The starting design is a 79-residue minibinder that lays a strand alongside the first strand of its target and rests two helices nearby. The target is 1-(5-phosphoribosyl)-5-((5-phosphoribosylamino)methylideneamino)imidazole-4-carboxamide isomerase from Cyanophyceae, and the sequence used may be only one domain of it. All structures and binding effects described here are computed, not measured.

Target sequence: MNIIPAIDILGGRCVRLYQGDYERTEVFNDNPVDVAKRWVEEGATKLHLVDLDGAKAGQPVNQKTIEAIVKAVDVPVQVGGGLRNYSAVASVLALGVQQAILGRTTS

Starting binder sequence: MPVFLDNENDQPGVLRLGPVRTDDGRLELAAASLRRVRRRVERAARRYPSPLEILEAFRREGYVEYDPATGAYIQVRPL

Predicted complex (target, then binder):
């Protein structure tokens, strides 16, 4: 079993997404970097980030927040949301993420 | 080495952790949640032969929800 902490980012804040509905979110923390550090402090060896604004817009949005997380933790980070072309993937990998996760769009 | 993948969530038995709703209605990131979940999964593995059977048991009991968009289970209540 793969047990992985996830951080859903909307407007630079940590949210809970309800039943996959991008219009039903609840903010639970204003500081995604603090949440990332807490997961690593609790023994996380990898983090999963979702750029919810990026998923909605079809292009990366929360790159400042994602970069801040990558720089604040020493574990691999994977990112999804809004990664629909090589330029978007290249930009998120340049932030230092280990994996870029594309949606279910096929090429 | 940078890697980009289609959907890492094709792996069987993915459980994503995040904030959970407590009995008093608040949404929180429970401290030590990762350690508690690991122990609960280890205990369940004595009864269920596979990761997916464990996750489906957790889903039936209301601790996790299945996300068909990603193929992952998402924790929604403290385990």
């Amino acid at each position: 079993m793969n047990i992985i902490p996830a951080i859903d980012i909307l407007g630079g804040r940590c949210v809970r997404l309800y039943q996959g509905d991008y219009e039903r979110t609840e903010v639970f923390n204003d500081n995604p970097v603090d949440v990332a550090k807490r997961w690593v402090e609790e023994g996380a060896t990898k983090l999963h980030l979702v750029d919810l604004d990026g998923a909605k817009a079809g292009q990366p949005v929360n790159q400042k927040t994602i970069e801040a997380i990558v720089k604040a933790v020493d574990v691999p980070v994977q990112v999804g949301g809004g990664l629909r072309n090589y330029s978007a993937v290249a930009s998120v990998l340049a932030l230092g993420v280990q994996q870029a996760i594309l949606g279910r769009t096929t090429s | 080495m940078p890697v980009f993948l289609d959907n890492e969530n094709d792996q069987p038995g993915v459980l994503r952790l995040g904030p959970v709703r407590t009995d008093d209605g608040r949404l929180e990131l429970a401290a030590a949640s990762l350690r508690r979940v690991r122990r609960r999964v280890e205990r369940a593995a004595r009864r269920y032969p596979s990761p997916l059977e464990i996750l489906e048991a957790f889903r039936r009991e209301g601790y996790v929800e299945y996300d068909p968009a990603t193929g992952a289970y998402i924790q929604v209540r403290p385990l």

In the binder's first strand, Leu15 and Leu17 make backbone hydrogen bonds with the target's Asn2, Ile4 and Ala6. Binder Leu27 lies against the target's Arg16, Glu26 and Phe28, while Leu29 and Leu34 meet the target helix that carries Trp39. The binder's helices cover Met1 and Ile3 at the start of the target chain. Every replacement below is in the binder, and each trial is compared with the best design so far.

Problem: What happens on changing arginine 16 to tyrosine, in the first strand?

Solution: The design is about level by the score, and the replacement is not kept. Binder Arg16 packs on the target's Ala6 and His48 and hydrogen bonds to His48. Tyrosine keeps the packing, adds target Ile4 and bonds to target Gln78 instead. Binder Val14 also reaches Ile4, but the extra contacts bring no clear gain.

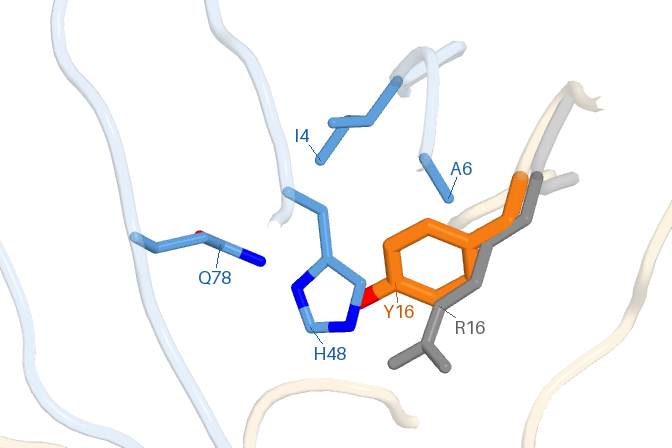
Arginine 16 to tyrosine, with the old side chain in gray, the new one in orange and target Ile4, Ala6, His48 and Gln78 in blue. Each close-up shows one of several predicted models, with close polar atoms joined by dashes; the text follows the consensus of the predictions, so the two can differ.

Problem: How does the third strand respond to leucine 27 to proline?

Solution: This is predicted to destabilize the complex greatly. Proline still meets the target's Glu26 and Phe28 but no longer its Arg16. Binder Val76 loses that arginine too, and binder Arg21 loses its hydrogen bond to target Tyr18. Proline's constrained backbone probably distorts the strand and shifts its neighbors.

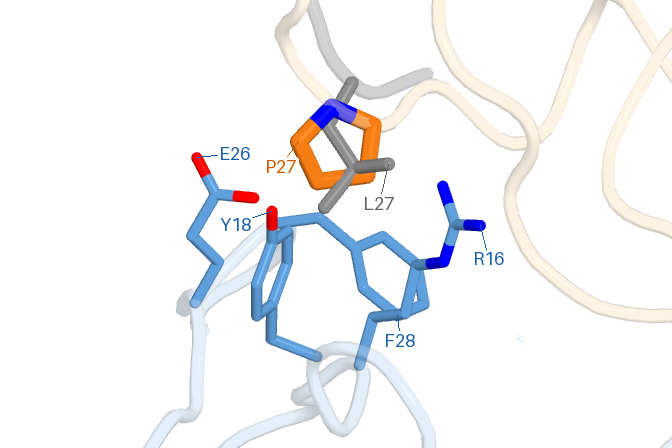
Leucine 27 to proline, beside target Arg16, Tyr18, Glu26 and Phe28.

Problem: What follows from leucine 17 to tyrosine, in the first strand?

Solution: The variant is a far poorer predicted binder. Leucine packs on the target's Ile3 and Trp39 while its backbone pairs with Ile4 and Ala6. With tyrosine, the binder cannot be placed reliably. A large ring with a polar tip may not fit this hydrophobic spot.

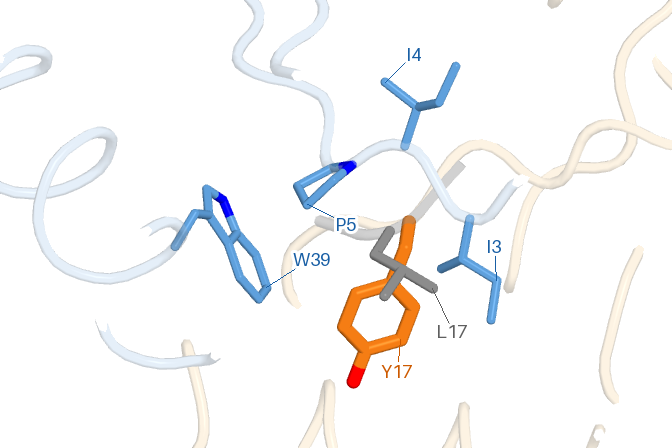
Leucine 17 to tyrosine, near target Ile3, Ile4, Pro5 and Trp39.

Problem: What is the effect of two loop replacements, glutamate 8 to proline and proline 68 to alanine?

Solution: Predicted binding is essentially unchanged, and neither is kept. Position 8 trades a salt bridge with target Lys46 for packing on target Ile101, and position 68 loses its backbone hydrogen bond to target Arg104. These polar links appear dispensable, unless the new packing offsets their loss.

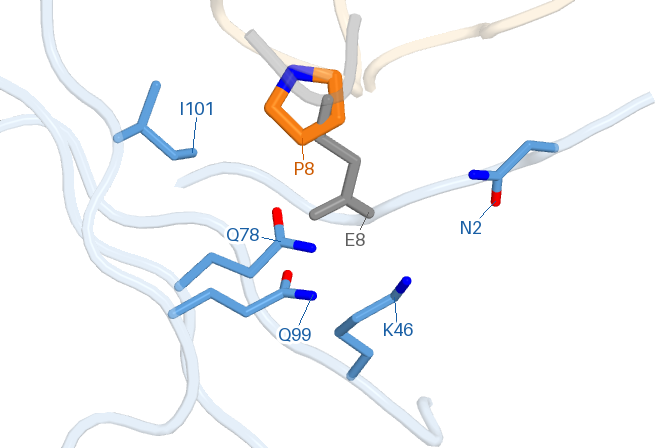
Glutamate 8 to proline, with target Lys46 and Ile101 among the residues drawn.

Problem: How does phenylalanine 58 to tryptophan fare together with valine 76 to threonine?

Solution: The pair makes no real difference by the score and is set aside. Neither ring at position 58, in the second helix, has a lasting contact with the target. In its loop, threonine packs on target Arg16 as the similarly shaped valine does.

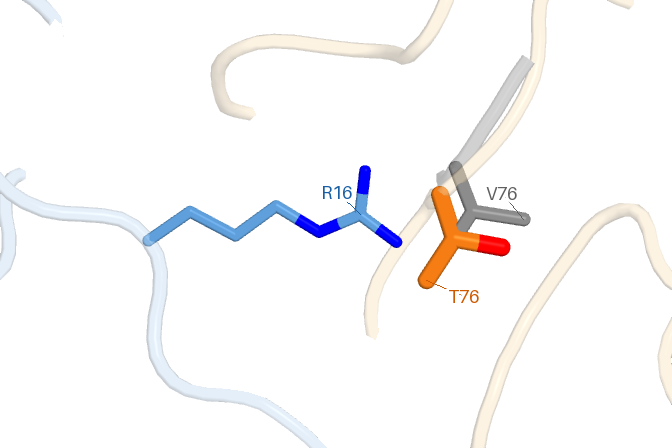
Valine 76 to threonine, next to target Arg16.

Problem: What comes of glycine 13 to leucine, just before the first strand, with leucine 15 to histidine within it?

Solution: The design is far inferior by the score. Both positions keep their backbone hydrogen bonds, His15 adds packing on the target's Met1 and Ile3, and binder Arg16 gains a salt bridge with target Asp8. These contacts do not explain the drop. Lost glycine flexibility or a polar ring among hydrophobic groups could be responsible.

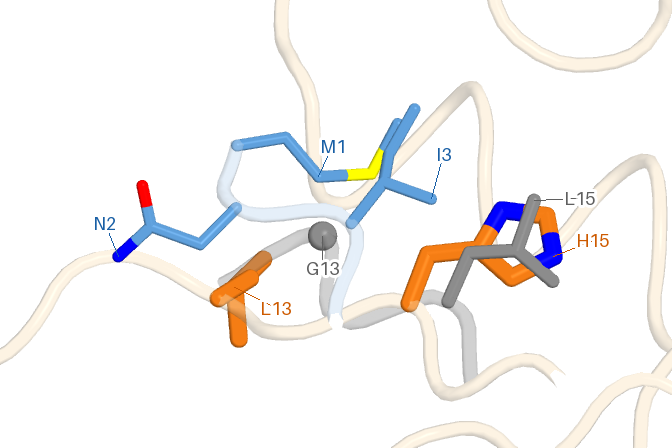
Leucine 15 to histidine and glycine 13 to leucine, along target Met1, Asn2 and Ile3.

Problem: How does the second helix take isoleucine 54 to phenylalanine?

Solution: The result is a poorer predicted binder. Both side chains pack on target Met1, but binder Val37 now loses target Ile3, while binder Leu34 picks up target Glu42. The bulkier ring may nudge the first helix out of place.

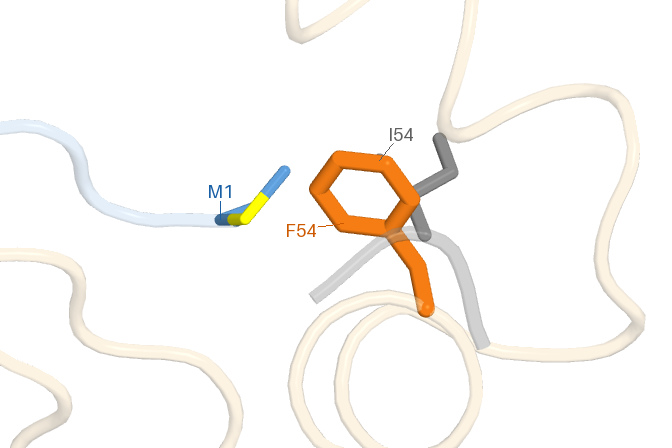
Isoleucine 54 to phenylalanine, against target Met1.

Problem: What does leucine 27 to methionine do in the third strand?

Solution: It is predicted to leave the complex about as stable as before, and leucine stays. Methionine keeps the target's Arg16 and Glu26 but gives up Phe28. A flexible hydrophobic chain of similar size seems an adequate stand-in.

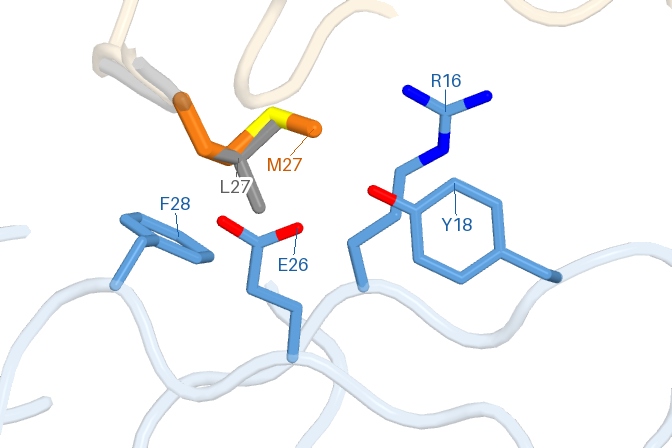
Leucine 27 to methionine, beside target Arg16, Tyr18, Glu26 and Phe28.

Problem: What happens with leucine 29 to proline, in a loop, and leucine 34 to isoleucine, in the first helix?

Solution: Together they are predicted to destabilize the complex severely, and no dependable binding arrangement emerges. Leu29 normally packs on the target's Phe28, Val35, Arg38 and Trp39, and Leu34 on Trp39, Gly43 and Ala44. Proline restricts the loop and isoleucine branches close to the backbone, so either could spoil the fit around Trp39.

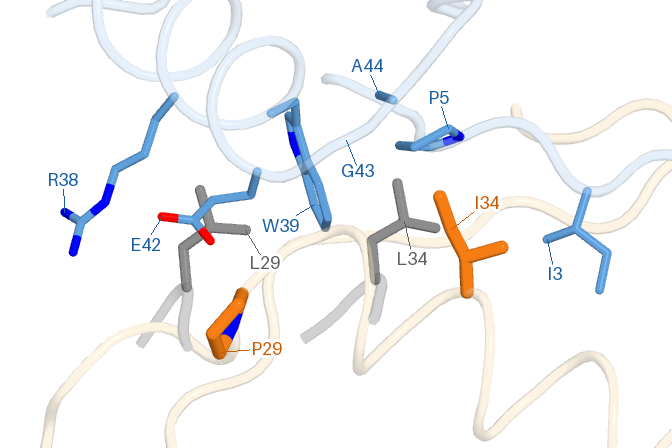
Leucine 34 to isoleucine and leucine 29 to proline, near target Arg38, Trp39, Gly43 and Ala44.

Problem: How does glutamate 8 to alanine combine with leucine 27 to tryptophan?

Solution: The combination is a much poorer predicted binder. Position 8 exchanges its salt bridge with target Lys46 for packing on target Arg104. Tryptophan keeps leucine's partners and adds a hydrogen bond to target Glu26, but binder Val76 loses target Arg16. Since an earlier variant tolerates losing the salt bridge, tryptophan's bulk is the likelier cause, though it is not tested alone.

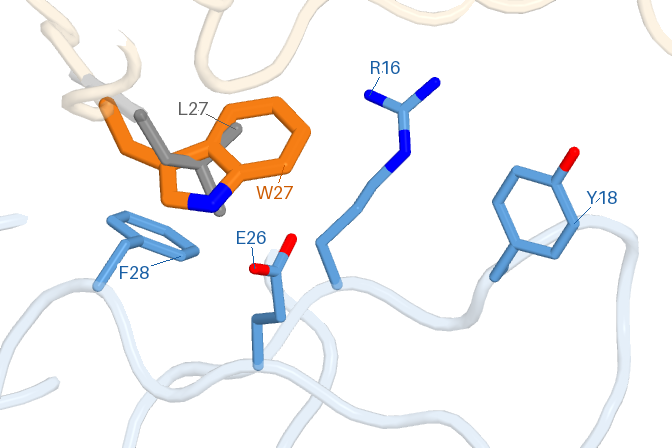
Leucine 27 to tryptophan, beside target Arg16, Tyr18, Glu26 and Phe28.

Problem: What results from aspartate 6 to valine, in the binder's opening loop?

Solution: The design is neither superior nor inferior by the score, so aspartate remains. A backbone hydrogen bond with target Leu102 gives way to hydrophobic packing on target Ile101. This loop seems able to settle in more than one way.

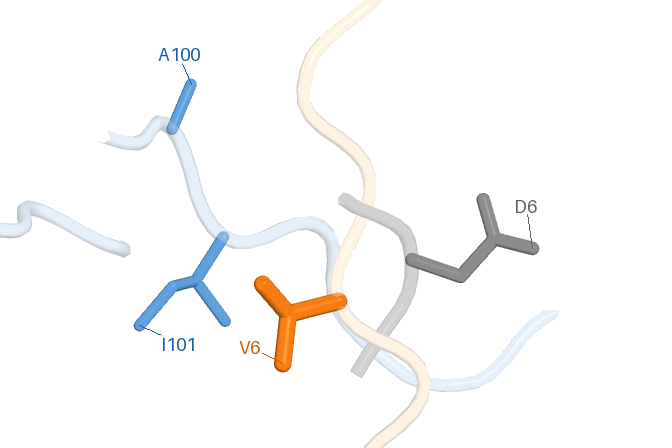
Aspartate 6 to valine, near target Ala100 and Ile101.

Problem: What is the effect of leucine 17 to proline with isoleucine 74 to glutamate, in the first and fifth strands?

Solution: The pair is predicted to destabilize the complex. Proline still packs on the target's Ile3 and Trp39 and bonds to Ala6, but it has no amide hydrogen to donate, and the backbone bond with Ile4 disappears. Glu74 forms a salt bridge with target Arg16, which Ile74 only grazes, while binder Val76 loses that arginine. The weakened strand pairing may outweigh the new bridge.

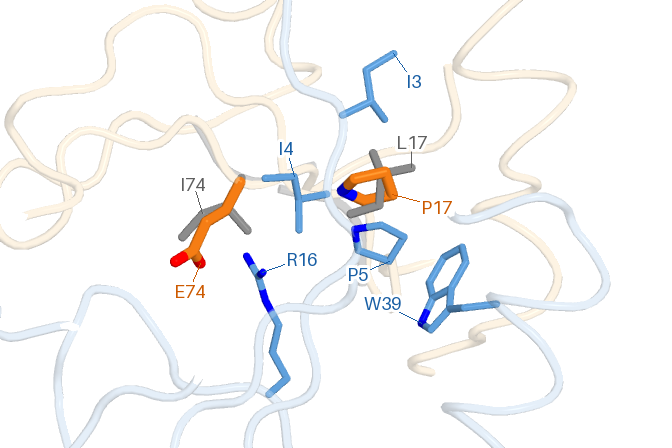
Leucine 17 to proline and isoleucine 74 to glutamate, with target Ile3, Ile4, Arg16 and Trp39.

Problem: How does the loop before the first helix respond to leucine 29 to tyrosine?

Solution: The variant is inferior by the score. Tyrosine holds on to the target's Val35 and Trp39 but loses Phe28 and Arg38. Leucine's compact, forked side chain apparently fills this hollow better than a long, flat one.

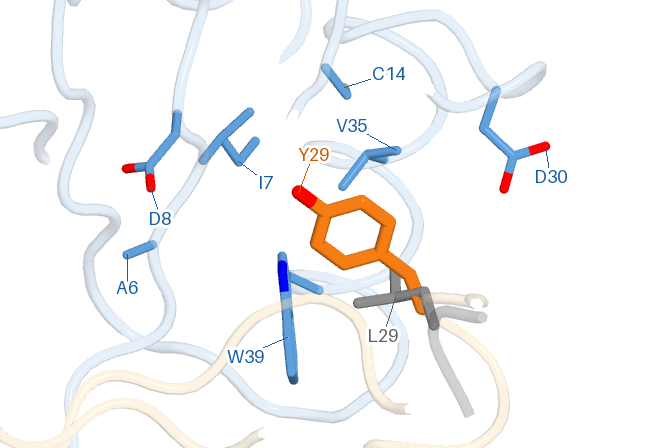
Leucine 29 to tyrosine, with target Val35 and Trp39 among the residues drawn.

Problem: What follows from leucine 5 to phenylalanine, in the opening loop, with arginine 21 to valine, in the second strand?

Solution: They yield a poorer predicted binder. Phe5 packs on target Leu102, where leucine only brushes the stretch from Gln99 to Leu102. Val21 loses arginine's salt bridge with target Glu26 and hydrogen bond to target Tyr18, and scarcely reaches target Arg16. Those polar losses are a plausible cause, though the two replacements are not separated.

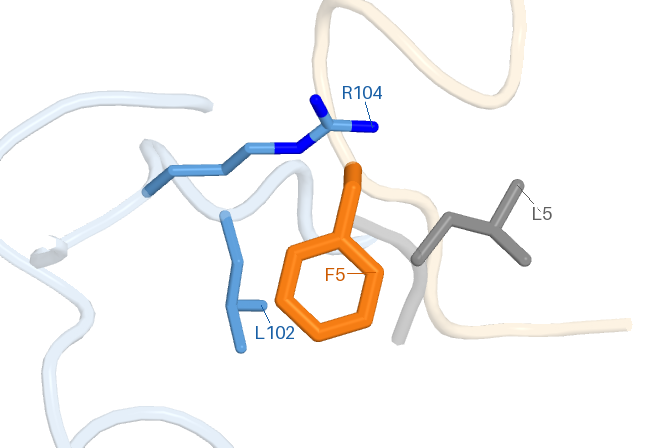
Leucine 5 to phenylalanine near target Leu102 and Arg104, with the old binder laid onto the new pose.

Problem: What does isoleucine 54 to leucine do in the second helix?

Solution: Predicted stability holds roughly steady, and isoleucine is retained. Leucine packs on target Met1 in the same manner, and binder Arg38 gains a hydrogen bond to the backbone of target Gly43. Taken with the phenylalanine result, this suggests that size matters more here than branching.

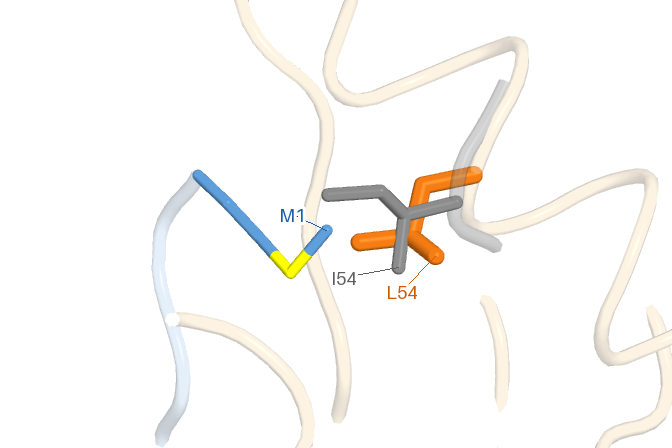
Isoleucine 54 to leucine, against target Met1.

Problem: What comes of proline 51 to aspartate, also in the second helix?

Solution: It is predicted to stabilize the complex and is carried forward into the best design so far. Aspartate keeps proline's packing on target Met1 and adds a hydrogen bond to its backbone. A carboxylate suits the exposed amino end of a chain, which may explain the gain. The bond from binder Arg38 to target Gly43 appears too, but it also occurs in variants that do not improve.

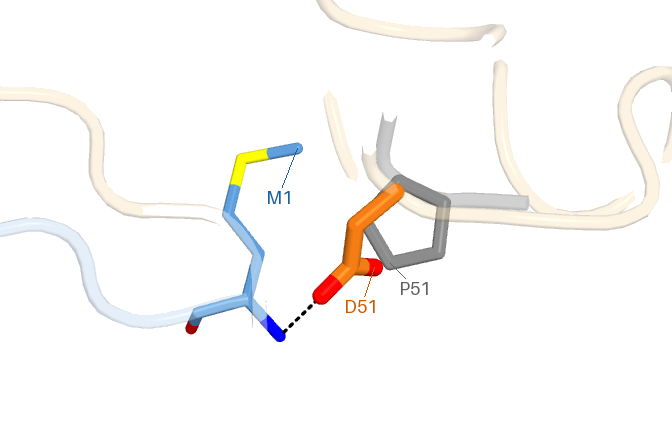
Proline 51 to aspartate, at target Met1.

Problem: With Asp51 in place, how does arginine 16 to tyrosine fare alongside proline 49 to glycine, in a loop?

Solution: This is a better predicted binder, and both replacements join the best design so far. Tyr16 gives up the hydrogen bond to target His48 but packs on the target's Ile4, Ala6 and His48. Binder Val14 gains Ile4, while binder Leu15 loses target Met1. Position 49 has no persistent target contact either way, though glycine may relax the loop before the second helix. Tyrosine alone is neutral in the starting design, so neither replacement can take sole credit.

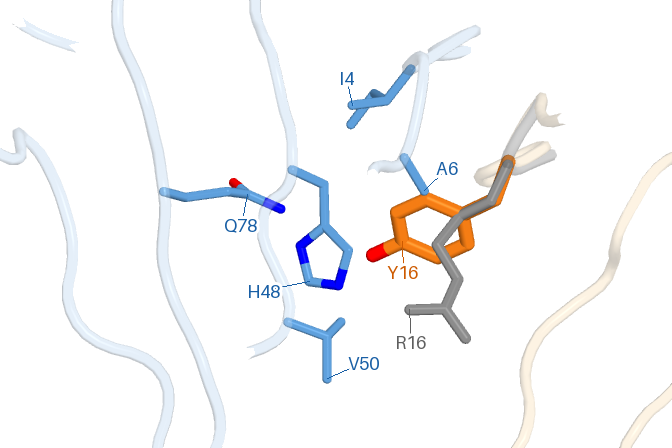
Arginine 16 to tyrosine, facing target Ile4, Ala6, His48, Val50 and Gln78.

Problem: What happens on changing tyrosine 16 to arginine and valine 76 to isoleucine?

Solution: The design is inferior by the score, and both are dropped. Arginine regains its hydrogen bond to target His48, but binder positions 14 and 16 lose target Ile4, and binder Arg38 loses its bond to target Gly43. Ile76 packs on target Arg16, which valine now hardly reaches. This is consistent with coverage of Ile4 helping in this background, although Ile76 could share the blame.

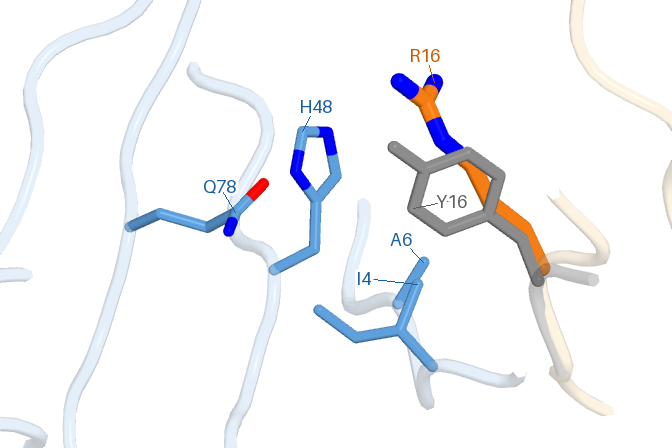
Tyrosine 16 to arginine, facing target Ile4, Ala6, His48 and Gln78.

Problem: What results from arginine 21 to lysine, in the second strand, with arginine 35 to glutamate, in the first helix?

Solution: These are predicted to destabilize the complex and are not kept. Lysine preserves the salt bridge with target Glu26, while position 35 loses only a glancing contact with target Glu42. The contacts say little about the drop, but Glu35 may repel Glu42, or lysine may form a weaker bridge.

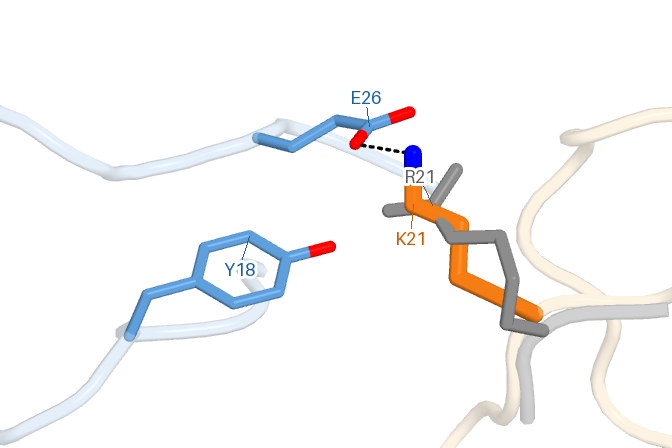
Arginine 21 to lysine, near target Tyr18 and Glu26.

The overall best design carries proline 51 to aspartate, arginine 16 to tyrosine and proline 49 to glycine. It is a far better predicted binder than the start, and its interface is modelled with confidence.

Final binder sequence: MPVFLDNENDQPGVLYLGPVRTDDGRLELAAASLRRVRRRVERAARRYGSDLEILEAFRREGYVEYDPATGAYIQVRPL

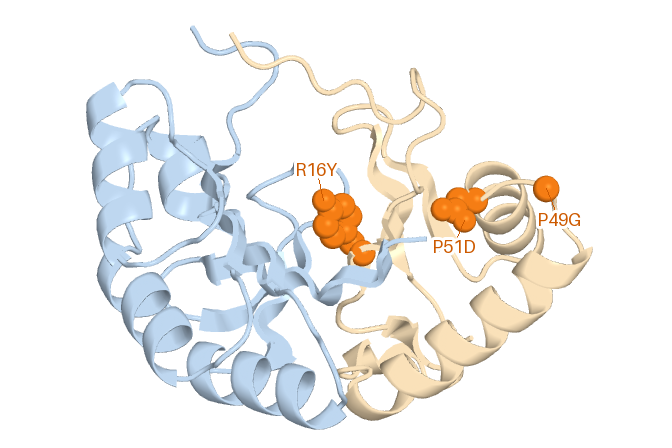
The whole final complex, with the target in pale blue, the binder in pale orange and the side chains that differ from the start as orange spheres.

For this target, the predictions favor a binder whose backbone, at Gly13, Leu15 and Leu17, pairs with the target's Asn2, Ile4 and Ala6. They favor leucines at binder positions 17, 29 and 34, covering the patch around target Ile3 and Trp39, and a medium-sized hydrophobic chain at 27, against target Arg16 and Glu26. At target Met1, they favor an aspartate at binder position 51 to bond with the backbone, and isoleucine or leucine at 54. Tyr16 over target Ile4, Ala6 and His48 is favored in the company of Gly49 and Asp51, and Arg21 is best left facing target Glu26.

The predictions count against proline at binder position 27, tyrosine at 17 or 29, and phenylalanine at 54. With less certainty, because they come only in pairs, they also disfavor proline at 17 or 29, tryptophan at 27, leucine at 13 with histidine at 15, and glutamate at 35. Loop positions 6, 8, 68 and 76 appear more forgiving, while the hydrophobic center of the interface favors side chains that fit without crowding.